Tuning the side chains of a minibinder against a DUF5606 protein

The target was a DUF5606 domain-containing protein from Bacteroidota.

Target sequence: MRIREIVAISGMGGLFKVEGQKVNGLIVTSLAEGWTKFVSNRQNMFSPLDNISIYTDADNVELADLFLDIHAKMAEHPAPDSNADGAALRNWFLAILPTHDQEKVYTSDIKKIIKWYHILNEHGIIDDEIKARAEEEASGNKEVTEEKGSEQ

Starting binder sequence: QPPPLILFLDDEEDIQNAVENYDARYAPYTESPDSPYTRQFIRALARRLGEELSDEEIDRLAAEGSRVIRRLIAELRRRQ

Structure prediction before any mutation:
């Protein structure tokens, strides 16, 4: 399961896997609860995790990349409890992403990142993403620059 | 404009952030009645006030854009 298959849904806690796309909404599976149902895009807003970026003092960082960095740094910089105070959350996030824009990235955003990281990690999605990227890099080094750059 | 990092009004902290930071953080994304953020904000704030709005009610309120959102926020602030 890849991060590009995961969406957040407005008004619905947790994260969801996209099972199918329809013109008026998505068929999604709740990662937390395991149910599958149709969710209307008229009543809800879908945010694919691949479309989310973190503000920095330079180029923004993709959220999917940040999750992998958090995972790699977890042993040295363990994430605080998501209910930790704002200073603890901020100090941890400064260790992960020192360049983040502290005026635009709120401690509530940091809390949400920690909650989402644990959901993705508990479902093996972080590990799947690492493996998939390594496989793409290994096979793609022979060809990817010639093929991917030409798509419409 | 890309959306703010996290714009999901799915728990109490999200609602509190929306109330406290609307003008600085979220208002530019809710100027248009056609914006999905406009509709999301109206529905989430109304639910926090105890109102489950129909799609037709949301459509009508979304035409007011940020004005209705500020009115809902003002009501939530009064209840704090």
């Amino acid at each position: 399961m890849r991060i590009r298959e995961i969406v957040a849904i407005s008004g619905m806690g947790g994260l969801f896997k996209v099972e199918g796309q329809k013109v008026n909404g998505l068929i999604v599976t709740s990662l937390a609860e395991g149910w599958t149902k149709f969710v209307s895009n008229r009543q809800n807003m879908f945010s694919p995790l691949d479309n989310i970026s973190i503000y920095t003092d330079a180029d923004n960082v993709e959220l999917a990349d940040l999750f992998l960095d958090i995972h790699a740094k977890m042993a040295e910089h363990p994430a605080p409890d998501s209910n930790a105070d704002g200073a603890a959350l901020r100090n941890w996030f400064l260790a992960i992403l020192p360049t983040h824009d502290q005026e635009k990235v709120y401690t509530s955003d940091i809390k949400k990142i920690i909650k989402w990281y644990h959901i993705l990690n508990e479902h093996g999605i972080i590990d799947d993403e690492i493996k998939a990227r390594a496989e793409e890099e290994a096979s793609g080094n022979k060809e990817v620059t010639e093929e991917k750059g030409s798509e419409q | 404009q890309p959306p703010p990092l996290i714009l999901f009004l799915d728990d109490e902290e999200d609602i509190q952030n929306a109330v406290e930071n609307y003008d600085a953080r979220y208002a530019p994304y809710t100027e248009s009645p056609d914006s999905p953020y406009t509709r999301q904000f109206i529905r989430a704030l109304a639910r926090r006030l105890g109102e489950e709005l129909s799609d037709e009610e949301i459509d009508r309120l979304a035409a007011e854009g940020s004005r209705v959102i500020r009115r809902l926020i003002a009501e939530l602030r009064r209840r704090q």

Every structure and effect reported here came from computed predictions of the interface, not from measurement.

Round 1 made the replacement Glu13Arg in the binder's first helix, where the glutamate lay against the target's Ser108 and formed a salt bridge with its Lys111. The variant scored below the starting design and could not be placed reliably on the target. The likely reason was that reversing the charge turned an attraction to Lys111 into a repulsion.

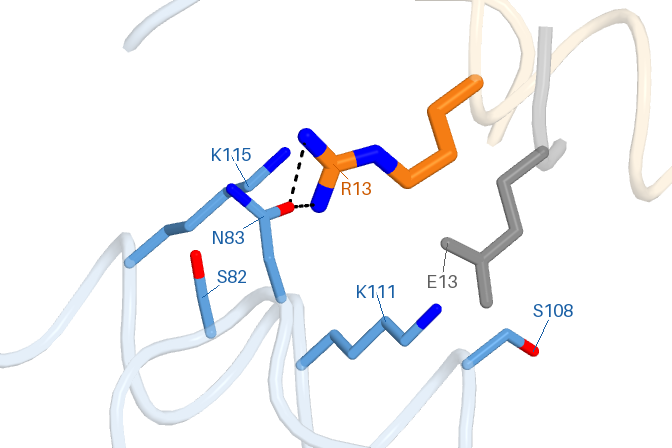
Glu13Arg, with the old side chain in gray, the new one in orange and target residues, including Ser108 and Lys111, in blue. Throughout, dashed lines are the polar contacts of just the one model drawn; the description keeps to bonds found in a majority of the models.

Round 2 combined Pro3Leu, Asp10Tyr and Arg43His. On the target, the proline grazed Tyr55, the aspartate met Gly11 and paired with Lys112, and the arginine hydrogen-bonded to the backbone of Gln43. The set was predicted to be tolerated, with no real gain, and was not kept. The binder shifted, its Leu3 making backbone hydrogen bonds with target Asn51 and Ser53, and its Tyr10 reaching target Ala8, Ile9 and Trp116. These gains may have merely offset the lost polar contacts.

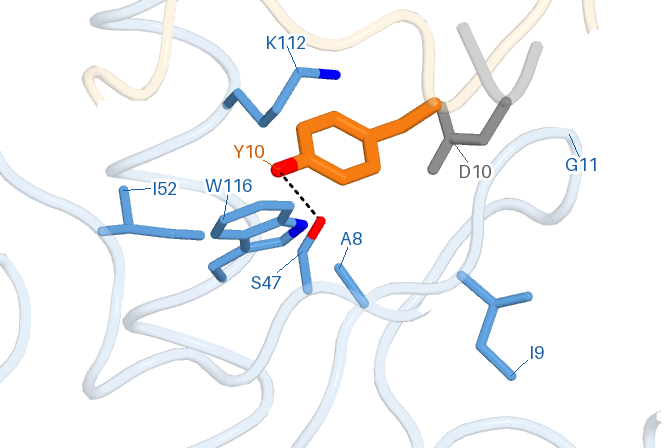
Asp10Tyr near target Ala8, Ile9, Lys112 and Trp116.

Round 3 tried Asp11Tyr, Asp14Tyr and Arg25Ile. Both aspartates formed salt bridges with target Lys112, while the arginine paired with target Asp109 and leaned on Tyr106. The predicted effect was negative, and no dependable binding mode emerged. Removing so much complementary charge at once was a plausible cause.

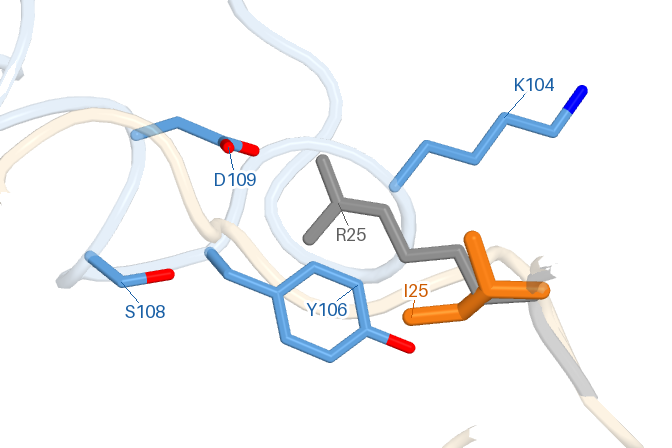
Arg25Ile beside target Tyr106 and Asp109.

Round 4 joined Asp10Tyr with Asn17Arg and Gln40Arg. The aspartate paired with target Lys112, the asparagine hydrogen-bonded to target Ser108, and the glutamine touched target Ser10. The variant scored far below the starting design, and its placement was uncertain. Since Asp10Tyr had been tolerated in other company, the long, positive arginines were the likelier culprits.

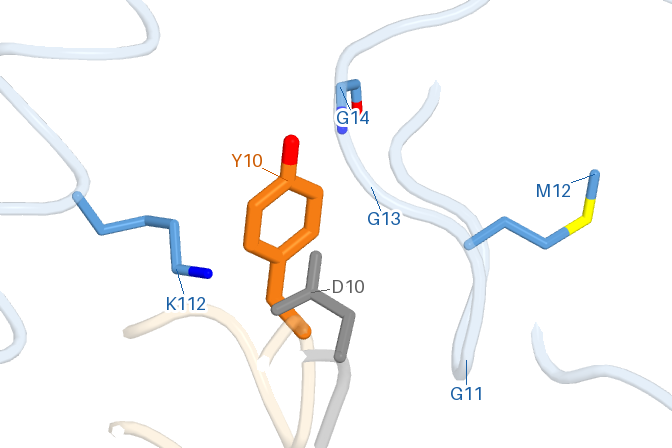
Asp10Tyr near target Gly11, Met12 and Lys112.

Round 5 introduced Pro2Ala, Arg47Leu and Asp59Gly. The proline brushed target Tyr55, the aspartate brushed target Arg42, and the arginine had no lasting partner on the target. Predicted affinity fell, leaving no trustworthy model of the complex. Such faint contacts did not explain the loss.

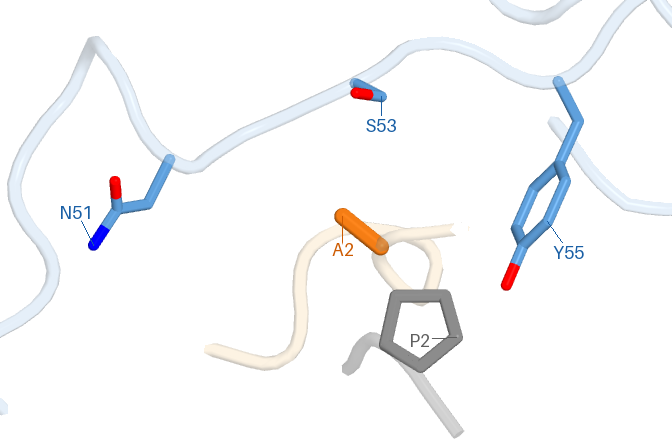
Pro2Ala near target Asn51, Ser53 and Tyr55.

Round 6 tested Phe8Tyr, Glu13Phe and Asp55Asn. The phenylalanine nestled among the target's Ala8, Ile9, Ser10, Ser47 and Trp116, the glutamate paired with its Lys111, and the aspartate hydrogen-bonded to its Gln43. The combination was predicted to be damaging and gave no clear binding geometry. A hydroxyl in a partly nonpolar site or the missing salt bridge could have contributed.

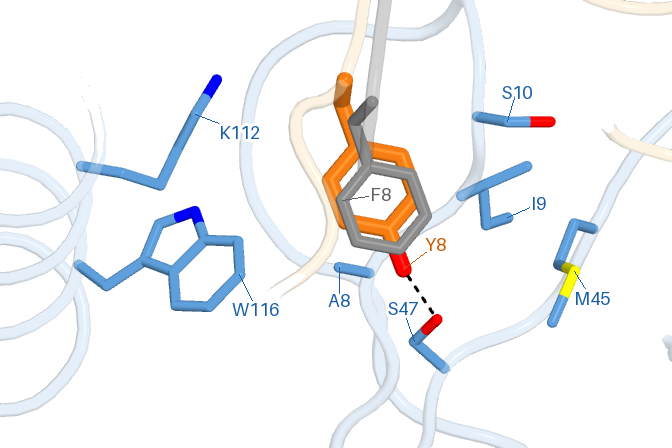
Phe8Tyr among target Ala8, Ile9, Ser47 and Trp116.

Round 7 made Ala24Glu and Arg25Tyr in the first helix and Gln40His in the second. The alanine had no stable target contact, the arginine met target Tyr106 and Asp109, and the glutamine met target Ser10. Predicted affinity rose sharply, and this became the best design so far. Binder Tyr25 hydrogen-bonded to target Glu103 and lay along Lys104, binder His40 touched target Met45, and binder Glu24 stayed unengaged. Elsewhere, the binder's Pro2 settled against target Asn51, Ile52 and Ser53, while its Ile6 left target Asp109 and Lys112. Tyrosine may have suited its site by offering a ring to the lysine's hydrocarbon stem and a hydroxyl to the glutamate, but no replacement could be credited alone.

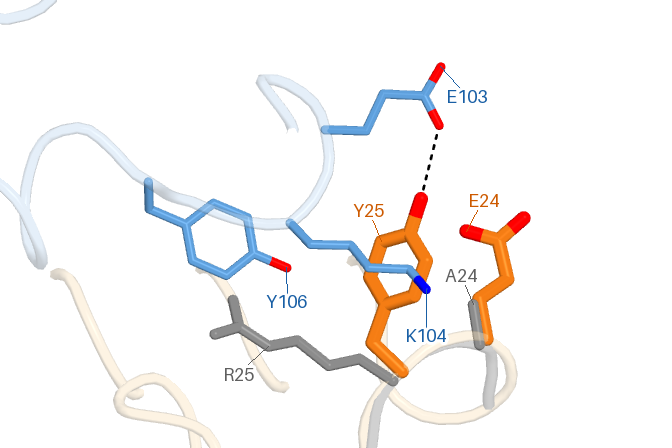
Arg25Tyr and Ala24Glu with target Glu103, Lys104 and Tyr106.

Round 8 applied Ile6His to this new design, in the binder's N-terminal loop, where the isoleucine rested on target Tyr55 and Tyr106. The predicted effect was strongly negative. The histidine lost Tyr55 and hydrogen-bonded to target Asp109, while binder Pro2 lost its hold on target Asn51 and Ser53. The new hydrogen bonds may have pulled the loop out of a better position.

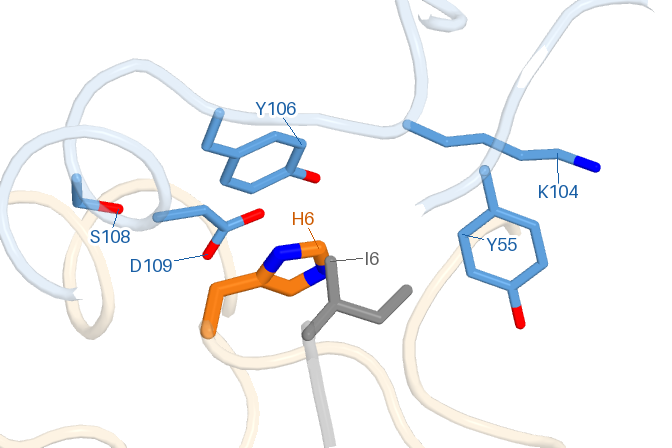
Ile6His with target Tyr55, Tyr106 and Asp109.

Round 9 tried Leu9Ile, at a loop residue that only skimmed target Ser10. It scored far below the best design so far, with no reliable placement. The contacts did not account for this, though isoleucine branches closer to the backbone and might have altered the loop's shape.

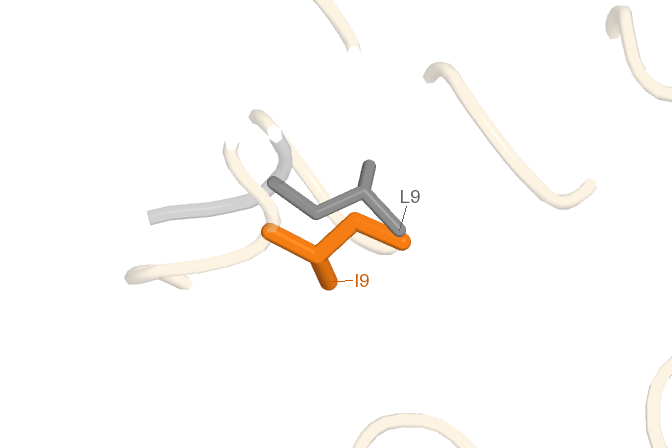
Leu9Ile, with no target residue near enough to be drawn.

Round 10 combined Tyr29Lys, Tyr37Phe and Asp55Tyr. On the target, the old residues respectively hydrogen-bonded to Tyr55, rested on Met45 and formed a salt bridge with Arg42. Predicted affinity fell steeply, and the binder's position became uncertain. The loss of both polar interactions was a reasonable, if untested, explanation.

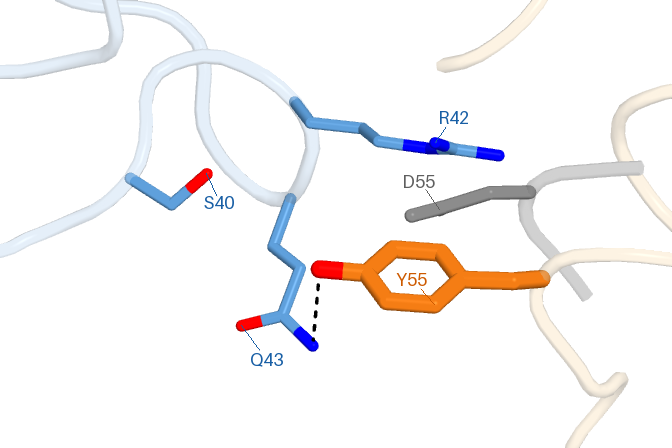
Asp55Tyr near target Ser40, Arg42 and Gln43.

Round 11 grouped Leu9Ile with Tyr26Arg and Arg39Asn. The leucine skimmed target Ser10, the tyrosine hydrogen-bonded to target Tyr106, and the arginine sat near the like charge of target Arg42. The set was predicted to be severely damaging and yielded no convincing complex. Any relief of repulsion was apparently outweighed, perhaps by Leu9Ile, which had been costly alone.

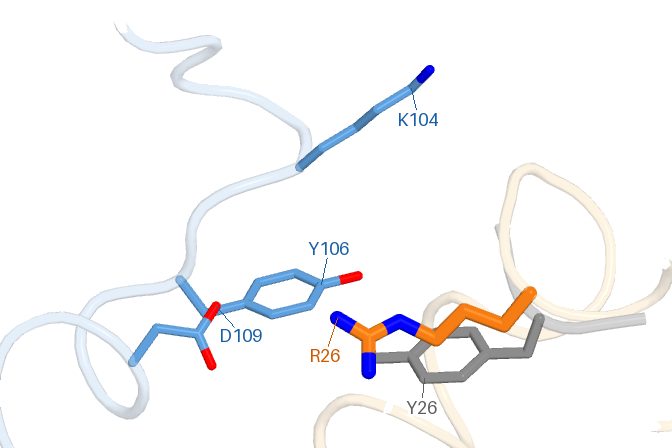
Tyr26Arg near target Lys104, Tyr106 and Asp109.

Round 12 brought together Ile6His, Leu9Ile and Thr30Val. The isoleucine rested on target Tyr55 and Tyr106, the leucine skimmed target Ser10, and the threonine had no lasting target contact. The variant scored above the best design so far, and all three replacements were carried forward. This time binder His6 stayed against both tyrosines and hydrogen-bonded to the backbone of target Lys104. Binder Ile9 remained marginal, and Val30 made no steady contact.

Two replacements that were each very damaging alone had thus formed part of an advantageous set. Val30 might have changed how the loop sat against the binder's own helix, but the pair was never tried without it, so the cause stayed open.

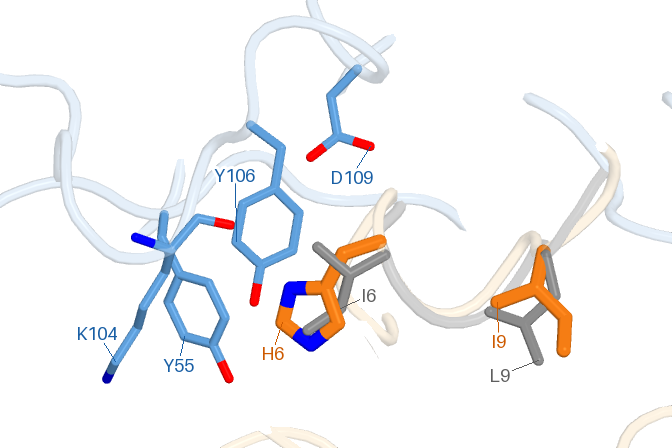
Ile6His and Leu9Ile with target Tyr55, Lys104 and Tyr106.

Round 13 made Pro2Leu, where the proline touched target Asn51 and Ile52 and hydrogen-bonded through its backbone to Ser53. The replacement was predicted to be advantageous and was kept. Leucine preserved those contacts and also pressed against target Ser53 and Glu62, although binder Asn21 lost a hydrogen bond to target Tyr106. The longer side chain probably helped by covering more surface.

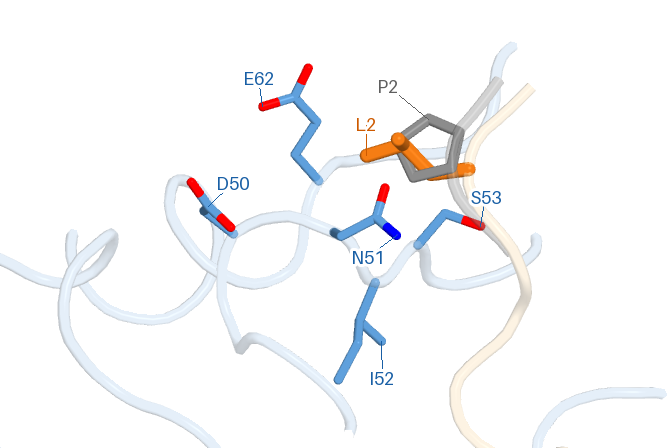
Pro2Leu with target Asn51, Ile52, Ser53 and Glu62.

Round 14 tested Leu5Tyr, Leu7Ala and Phe8Met. Binder Leu5 sat among target Ile52, Ile54, Asp109, Ile113 and Trp116, binder Leu7 grazed target Met45, and the phenylalanine filled the site by target Ile9 and Trp116. The predicted effect was strongly negative, with no credible docked structure. These largely nonpolar sites probably needed a close fit in shape, which a bulkier tyrosine and a flexible methionine may not have provided.

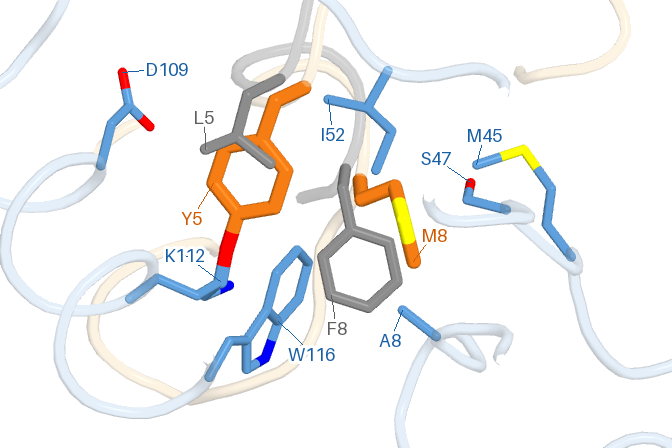
Leu5Tyr and Phe8Met among target Ala8, Ile52, Asp109 and Trp116.

Round 15 introduced Pro3Ala, His40Leu and Arg43Lys. On the target, the proline touched Asn51 and made a backbone hydrogen bond with Ser53, the histidine hydrogen-bonded to Ser10 and touched Met45, and the arginine brushed Arg42 and Gln43. The variant scored below the best design so far. Binder Leu40 kept target Met45 but lost Ser10, and binder Leu2 lost target Ile52 and its hydrogen bond to Ser53. These losses seemed to outweigh new hydrogen bonds from the binder's Ala3 and Lys43.

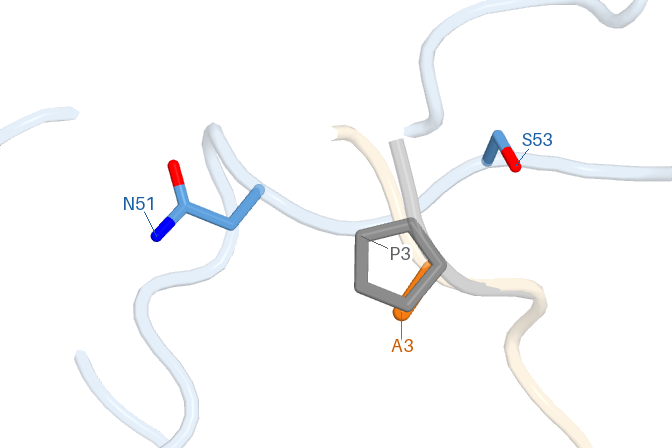
Pro3Ala beside target Asn51 and Ser53.

Round 16 combined Pro3Ala, Pro4Asp and His40Arg. The first proline met target Asn51 and Ser53, the second lay on target Tyr55, and the histidine met target Ser10 and Met45. Predicted affinity fell heavily, and no binding mode was well supported. Removing both prolines may have loosened the loop, and arginine at binder position 40 had also figured in the large loss of round 4.

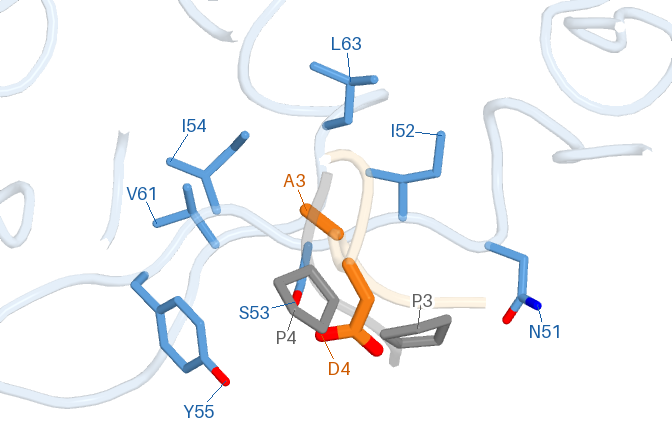
Pro3Ala and Pro4Asp near target Asn51, Ser53 and Tyr55.

Round 17 tried Asn21Tyr, Tyr26Trp and Glu56Lys. The asparagine and tyrosine both touched target Tyr106, while the glutamate just reached target Arg42. The variant scored far below the best design so far and could not be positioned with confidence. Larger rings may have crowded Tyr106, and the lysine may have repelled Arg42.

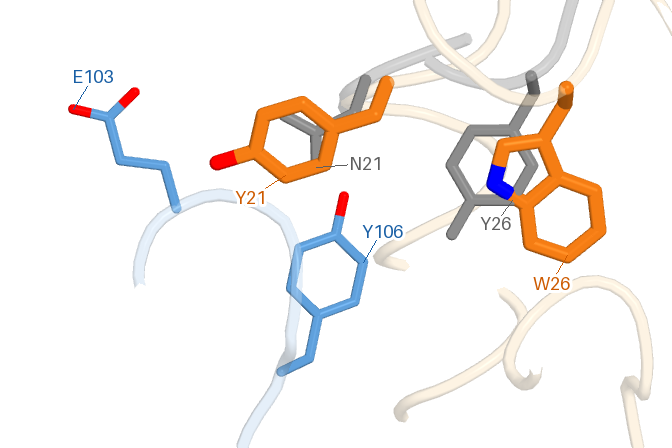
Asn21Tyr and Tyr26Trp near target Glu103 and Tyr106.

The best design overall came from round 13 and scored far above the start, with a confidently predicted interface. It carried Pro2Leu, Ile6His, Leu9Ile, Ala24Glu, Arg25Tyr, Thr30Val and Gln40His.

Final binder sequence: QLPPLHLFIDDEEDIQNAVENYDEYYAPYVESPDSPYTRHFIRALARRLGEELSDEEIDRLAAEGSRVIRRLIAELRRRQ

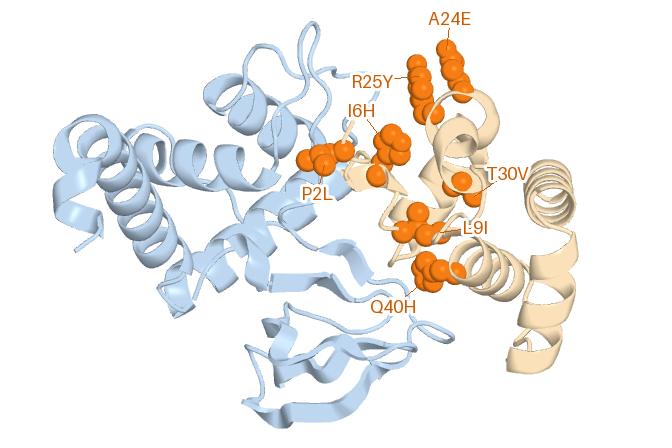
The final complex, with the target in pale blue, the binder in pale orange and side chains that differ from the start as orange spheres.

Against this target, the predictions favored a binder loop whose backbone paired with target Ser53 and whose side chains covered nonpolar surface. That meant leucine at binder position 2, prolines at 3 and 4, leucine at 5 and phenylalanine at 8, the last two meeting target Trp116. Histidine at binder position 6 was favored only alongside Ile9 and Val30.

On the binder's helices, they favored acidic residues facing the target's positive charges: Glu13 with Lys111, Asp14 with Lys112, and Asp55 and Asp59 near Arg42. They also favored rings that could both pack and hydrogen-bond, with Tyr25 at target Glu103, Tyr26 at target Tyr106, Tyr29 at target Tyr55 and His40 at target Ser10. Most of these preferences rested on grouped replacements and modelled contacts, so they remained tentative. The predictions argued against reversing or removing the acidic charges, reshaping binder Leu5 and Phe8, crowding target Tyr106, and making Ile6His or Leu9Ile alone.